# Reshaping a minibinder against a GIY-YIG nuclease family protein

Our target is a GIY-YIG nuclease family protein from Nostocaceae.

Target sequence: MLKINPLELPSVSFQERKILPASPGIYFAISSNDEILYIGRTSNLRNRWKSHHRAVQFKSQSQNIRLAWLQVDDETLLPEIEAALIEHFAPAFNNTHLPGGIIRLTVDLPESMHRKLSVLAAKTGRKKAEIIRLLLDEAFQDVEE

Starting minibinder: DDDDDDDDDDDEGGGSRRGRRRLRRARLQQKLEKYAELIEKGEATPNQIQLFQIYAFLYLRSA

This is the structural model for those sequences.
């Protein structure tokens, strides 16, 4: 029986997300109707939002999203805290079907392929996911919808 | 704008399952004792009060 109310936590509009504390924690994306849409964890609440890919989903939900946060004083507990909160609140955006056209895909890679991907990331200064997306974009140039 | 960090948070490595469970339970107990004392003194922040509830829930589940 988890007794937490994210609506009582400090929050800011998504546009003001850069004022979040630079600390480990859990964040909650909350709609203007006080629905909890997404729960995530991070080792740094302020830096979490520097990524375009995660921000795109919430930007497309536009100005109706606010971010609440809970600072956590032991980041080794973040995965268990996040899992319990997701289990309890079941936010709609935490499934694999994300509004805004972004879908999470998980694949198993052979060890040799993963090593090559890691080497390429280091050589180019790009993240592994960016490299994968670039390669898929190239492979898809002849695919029609 | 803010587009460099969403394939993130893969640092869930760890020790053995048994060692991880024992360590986690000990950490939860330490946190509960700390925050219970702050709450009794009236010194806990709202963040700490809510965090205490989460730690208590996790600790009871781990029993």
């Amino acid at each position: 029986m988890l007794k937490i109310n994210p609506l009582e936590l400090p929050s800011v509009s998504f546009q003001e997300r850069k004022i979040l504390p630079a600390s480990p924690g859990i964040y909650f994306a909350i709609s203007s109707n006080d629905e909890i849409l997404y729960i995530g964890r991070t080792s740094n609440l302020r830096n979490r939002w520097k990524s375009h890919h995660r921000a795109v989903q919430f930007k497309s939900q536009s100005q109706n999203i606010r971010l609440a946060w809970l600072q956590v004083d032991d980041e080794t507990l973040l995965p268990e805290i996040e899992a319990a909160l997701i289990e309890h609140f079941a936010p709609a955006f935490n499934n694999t079907h994300l509004p805004g056209g972004i879908i999470r895909l998980t694949v198993d890679l052979p060890e040799s392929m993963h090593r090559k991907l890691s080497v390429l990331a280091a050589k180019t200064g790009r993240k592994k996911a960016e490299i994968i997306r670039l390669l898929l974009d190239e492979a898809f140039q002849d695919v029609e919808e | 704008d803010d587009d460099d960090d969403d394939d993130d948070d893969d640092d869930e490595g760890g020790g053995s399952r048994r060692g991880r469970r024992r360590l986690r339970r000990a950490r939860l107990q330490q946190k509960l004792e700390k925050y219970a004392e702050l709450i009794e003194k009236g010194e806990a922040t709202p963040n700490q009060i809510q965090l205490f509830q989460i730690y208590a829930f996790l600790y009871l589940r781990s029993a």

Every structure and binding effect we discuss is inferred by computation, and none has been measured.

## D5E, N47H and Y55Q

We begin with D5E in the binder's N-terminal loop, and N47H and Y55Q in helix 2. Predicted affinity falls sharply, so the starting design remains the parent, our best so far.

In the parent, Asn47 hydrogen-bonds to the backbone of target Gln71, while Tyr55 hydrogen-bonds to target Asp73 and rests against target Leu77. The variant cannot be placed reliably. Asp5 hardly touches the target, which makes the helix replacements likelier causes, but we cannot separate them.

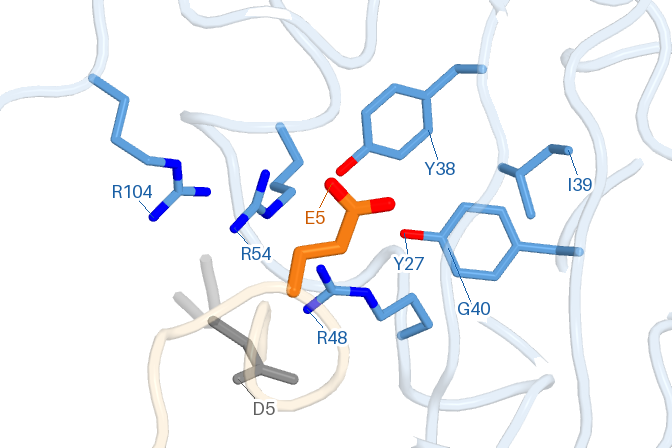
D5E, overlaid on the parent's pose near target Arg48, Arg54 and Arg104, with the old side chain gray, the new one orange and target residues blue. Only one of the repeated predictions is pictured each time, with dashes for its possible hydrogen bonds; the description keeps to bonds found in a majority of the models.

## E12R, K34L and F57L

Next come E12R in the loop, K34L in helix 1 and F57L in helix 2. Predicted affinity holds level, and we keep the parent.

Binder position 12 makes no lasting contact either way. Leu34 gives up the salt bridge to target Asp73, and Leu57 trades the target's Met1 and Ala84 for Ile4 while keeping Leu2. The binder shifts and gains contacts elsewhere, which may compensate.

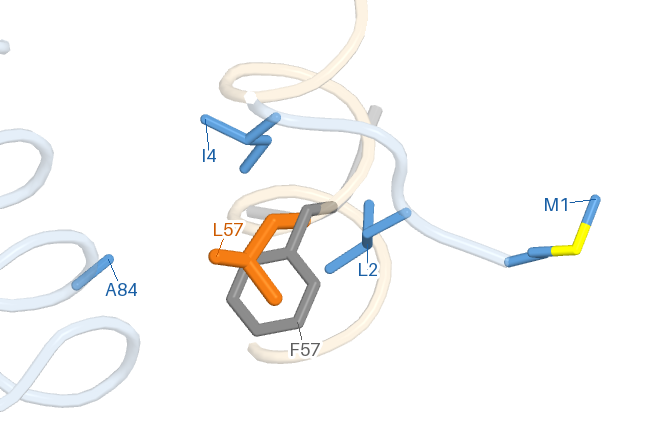
F57L beside target Met1, Leu2, Ile4 and Ala84.

## D1S, D5G and R61Y

This step combines D1S and D5G in the loop with R61Y in helix 2. Predicted affinity barely moves, and the parent stays.

Neither new loop residue engages the target. Tyrosine removes binder Arg61's salt bridge to target Glu87 and offers no steady substitute, so that charge pair appears dispensable.

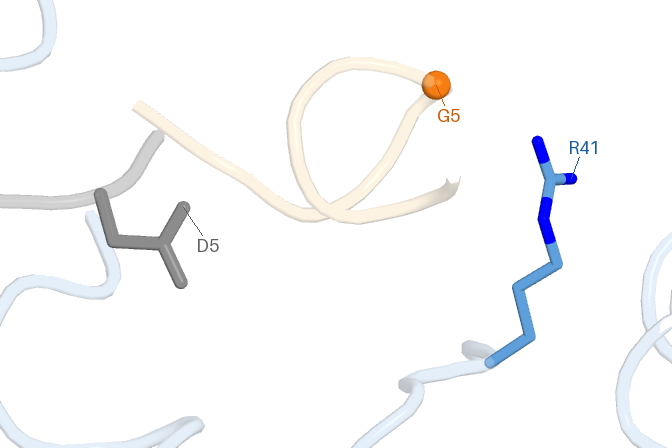
D5G near target Arg41, with the old binder overlaid on the new pose.

## D6N and K31P

Now take D6N in the loop and K31P in helix 1. Predicted affinity falls, and we discard both.

Binder Asn6 only grazes target Arg104. Proline loses Lys31's contacts with target Asp73 and Asp74, and the binder's Lys34 and Tyr35 also let go of Asp73. Proline lacks a backbone hydrogen-bond donor, so it may distort the helix and pull these neighbors away.

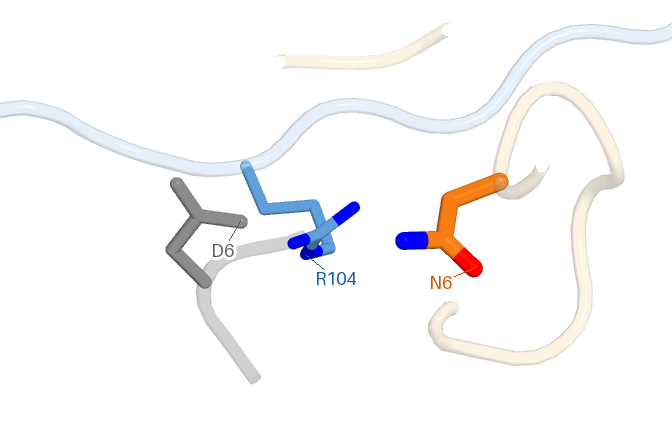
D6N near target Arg104, with the old binder overlaid on the new pose.

## K31R and Y55N

With K31R in helix 1 and Y55N in helix 2, predicted affinity drops steeply. The parent stands.

No dependable pose emerges, so we have no new contacts to read. Arginine preserves the charge facing target Asp73, whereas asparagine removes the ring lying against target Leu77. Suspicion falls on binder Tyr55, now replaced in two badly affected variants.

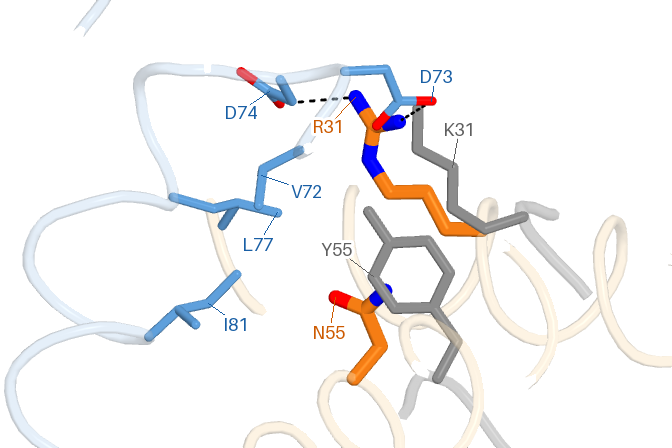
K31R and Y55N near target Val72, Asp73, Asp74, Leu77 and Ile81.

## D3A, D6A and K31Q

Here D3A and D6A in the loop join K31Q in helix 1. Predicted affinity is essentially unchanged, and none carries forward.

Binder Ala3 gains a backbone hydrogen bond to target Arg41, and binder Ala6 brushes target Lys127. Glutamine loses the salt bridge to target Asp73. That suggests the trouble with proline goes beyond lost charge.

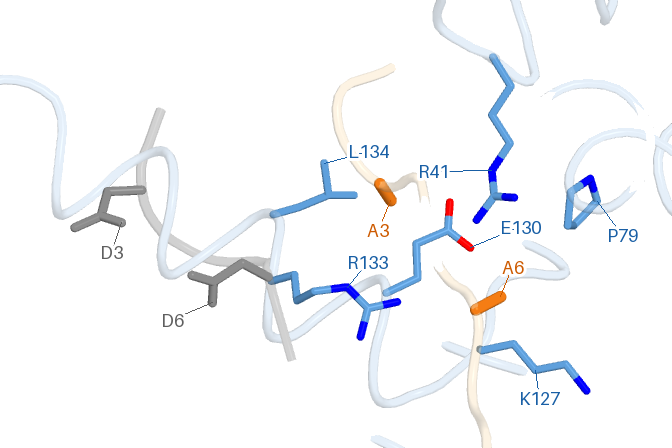
D3A and D6A near target Arg41 and Lys127, with the old binder overlaid on the new pose.

## D2I and R61K

Pairing D2I in the loop with R61K in helix 2 leaves predicted affinity about where it is. We keep the parent.

Binder position 2 still has no steady partner. Lysine, positive like arginine, preserves the salt bridge to target Glu87.

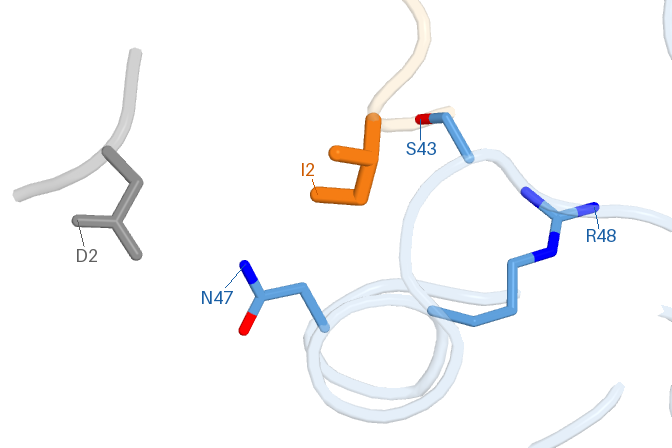
D2I near target Ser43, Asn47 and Arg48, with the old binder overlaid on the new pose.

## D2L and L28W

For D2L in the loop and L28W in helix 1, predicted affinity falls. Neither is kept.

The loop residue again stays unengaged. Binder Leu28 sits against target Leu77, and tryptophan reaches target Glu80 as well. But the binder shifts: its Lys31 and Tyr35 lose packing with target Asp73, and its Leu58 with target Glu80. The large ring may crowd out its neighbors.

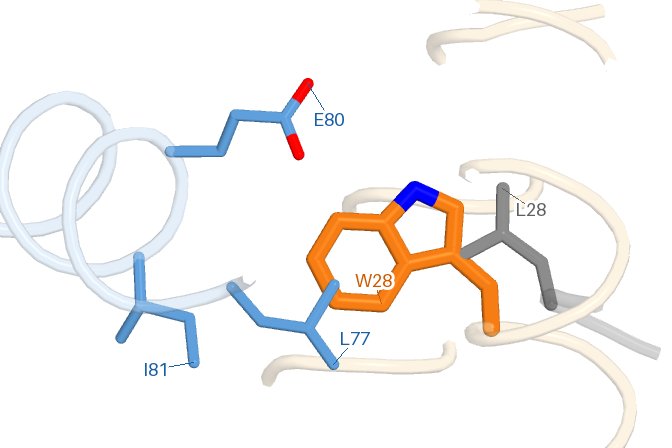
L28W beside target Leu77, Glu80 and Ile81, with the old binder overlaid on the new pose.

## D3Q and Q53W

We turn to D3Q in the loop and Q53W in helix 2. Predicted affinity stays flat, and the parent remains.

Binder Gln3 merely skims target Lys127. Tryptophan leans on target Lys3 just as glutamine does, so its extra bulk finds no new partner.

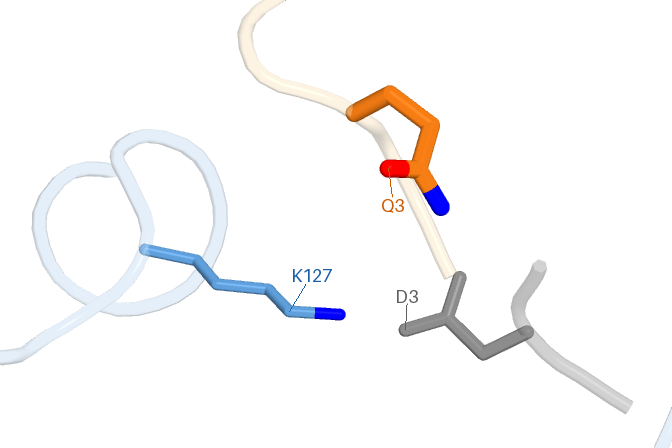
D3Q near target Lys127, with the old binder overlaid on the new pose.

## D3E, D5E and F57H

This step makes D3E and D5E in the loop and F57H in helix 2. Predicted affinity shows no real change, so we retain the parent.

Neither glutamate holds the target. Histidine keeps target Leu2 but loses Met1 and Ala84, apparently at little cost. D5E is tolerated here, which further implicates the helix replacements in our first step.

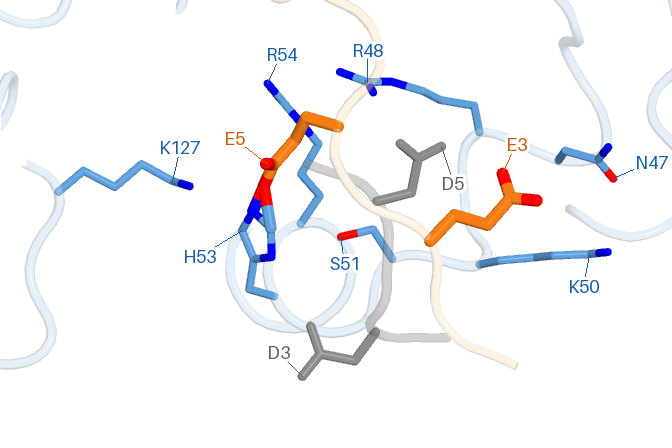
D3E and D5E near target Arg48, Ser51, Arg54 and Lys127.

## N47S and Q53R

Both N47S and Q53R lie in helix 2. Predicted affinity rises, and this variant becomes the parent.

Serine gives up Asn47's hydrogen bond to the backbone of target Gln71 and only lightly touches the target's Leu9, Pro10 and Leu70. Arginine keeps the contact with target Lys3. These contacts do not explain the gain, and we cannot credit either replacement alone.

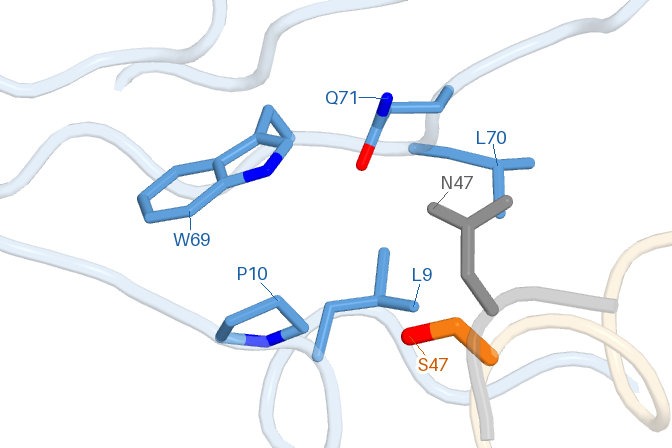
N47S beside target Leu9, Pro10, Trp69, Leu70 and Gln71.

## D5M, F57Y and R61K

On the new parent, we try D5M in the loop with F57Y and R61K in helix 2. Predicted affinity holds steady, and none is adopted.

In this parent, Asp5 contacts target His52 and His53. Methionine loses both without evident penalty. Binder Tyr57 preserves phenylalanine's contacts with target Met1, Leu2 and Ala84, and binder Lys61 still pairs with target Glu87.

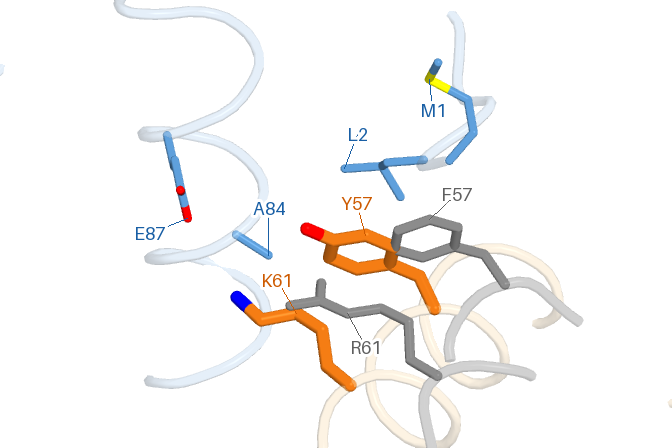
F57Y and R61K beside target Met1, Leu2, Ala84 and Glu87.

## R24M, K31E and F57Y

Now R24M and K31E in helix 1 accompany F57Y in helix 2. Predicted affinity rises, and all three enter the parent.

Binder Met24 stays against target Glu80 without arginine's salt bridge. Binder Glu31 swaps salt bridges to target Asp73 and Asp74 for a close approach of like charges. Binder Tyr57 keeps target Met1 and Leu2. As the pose shifts, binder Tyr55 also loses its hydrogen bond to target Asp73.

The contacts leave this gain unexplained, but they suggest that these charge pairs are not what holds the complex together.

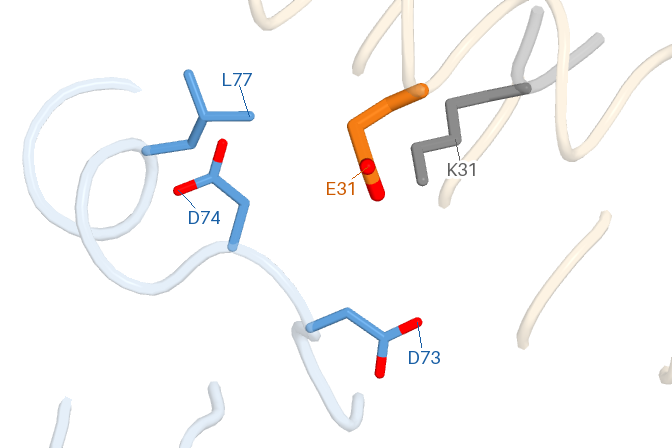
K31E beside target Asp73, Asp74 and Leu77.

## L28M, Y55E and Y57N

With L28M in helix 1, and Y55E and Y57N in helix 2, predicted affinity falls a long way. We keep the parent.

Binder Met28 still meets target Leu77. Glu55 loses that residue and leaves a charged side chain against the target's nonpolar Ile81, while binder Asn57 loses target Met1. All three polar replacements of Tyr55 accompany large losses, which suggests its ring matters, though it is never changed alone.

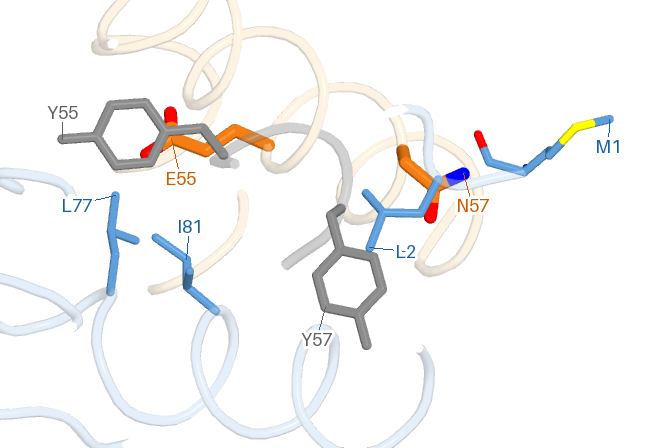
Y55E and Y57N beside target Met1, Leu2, Leu77 and Ile81, with the old binder overlaid on the new pose.

## L28F and L58A

Consider L28F in helix 1 with L58A in helix 2. Predicted affinity plunges, and the parent stays.

Binder Leu58 covers target Glu80 and Ile81, but alanine only grazes target Ala84. Binder Phe28 spreads across target Leu77, Glu80 and Ile81, while binder Arg27 loses its hold on target Thr76. Bulk on one helix seems a poor substitute for leucine on the other.

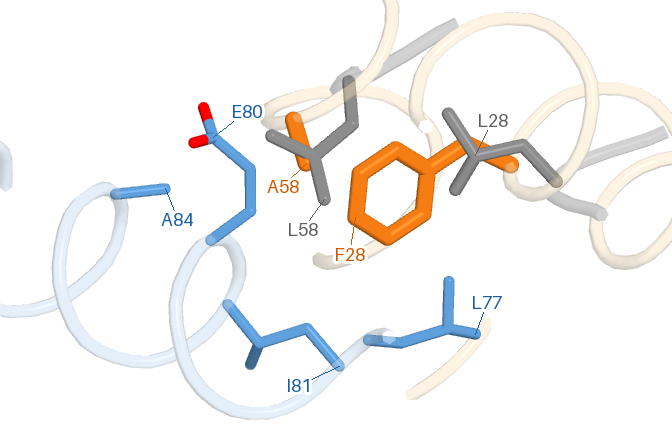
L28F and L58A beside target Leu77, Glu80, Ile81 and Ala84.

## Y57V, L58N and R61H

The replacements Y57V, L58N and R61H all sit in helix 2. Predicted affinity falls sharply, and we keep none.

Binder Val57 loses target Met1, and binder His61 loses the bridge to target Glu87. Polar Asn58 makes only faint contact with target Glu80, Ile81 and Ala84. Earlier steps tolerate the first two losses, so removing Leu58 is the likeliest cause.

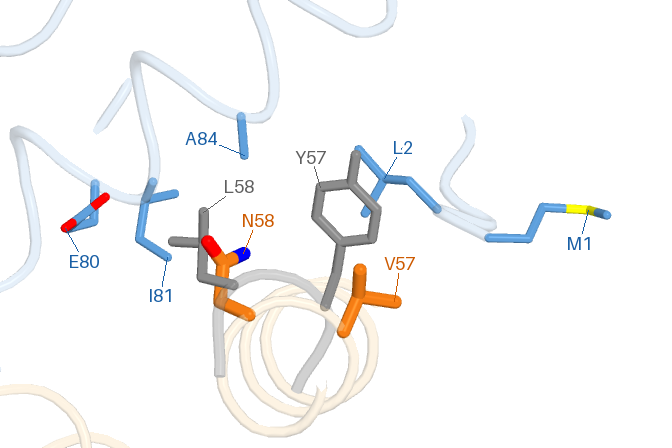
Y57V and L58N beside target Met1, Leu2, Glu80, Ile81 and Ala84.

## E33R, Y35L and I39M

Within helix 1, E33R, Y35L and I39M leave predicted affinity much the same. The parent is retained.

Binder positions 33 and 39 have no steady target contact before or after. Leu35 gives up tyrosine's hydrogen bond to target Asp73, another polar contact that appears expendable.

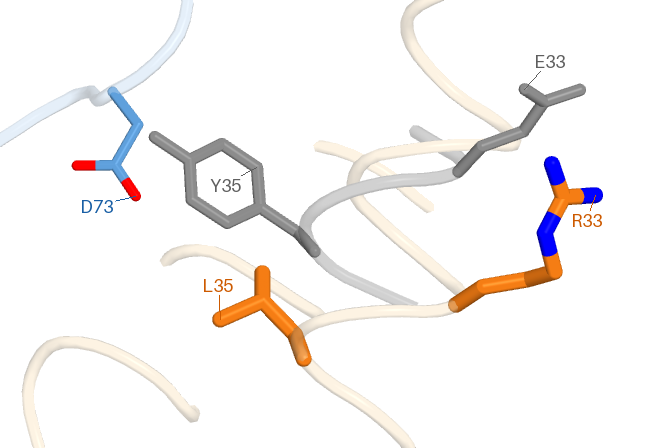
E33R and Y35L with target Asp73.

## What this target wants

Our best design carries R24M, K31E, N47S, Q53R and F57Y. Its predicted affinity exceeds that of the start, and its interface is modelled with confidence.

Final sequence: DDDDDDDDDDDEGGGSRRGRRRLMRARLQQELEKYAELIEKGEATPSQIQLFRIYAYLYLRSA

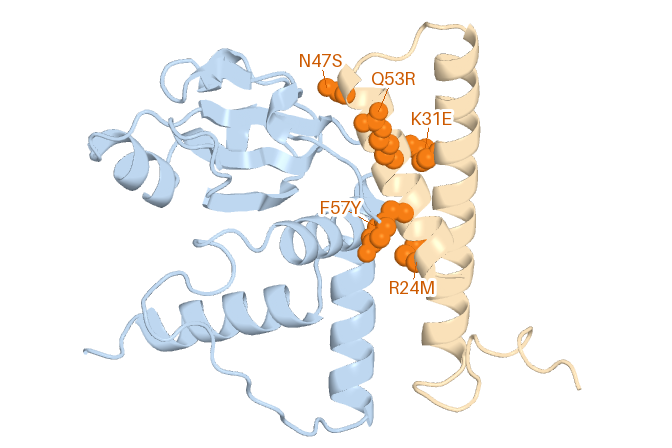
The final complex, with the target pale blue, the binder pale orange and side chains that differ from the start as orange spheres.

The predictions favor nonpolar coverage of the target's Leu77 and Ile81. On the binder, that means an aromatic Tyr55, a full-sized aliphatic Leu58 and a moderately sized Leu28. Binder Ile54 covers target Leu2, Ile4, Ile81 and Leu85, while binder Gln50 and Arg27 hydrogen-bond to the target's Asn5 backbone and Thr76, respectively. These three are never varied, so their importance is inferred from contacts alone.

Binder position 57 accepts phenylalanine, tyrosine, leucine or histidine against target Leu2. The favored design also has Met24, Glu31, Ser47 and Arg53, though their individual contributions are unresolved. The salt bridges from binder positions 24, 31, 34 and 61 look optional, and the N-terminal loop seems to offer little.

The predictions argue against small polar or charged residues at binder position 55, small or polar ones at 58, large rings at 28 and proline at 31.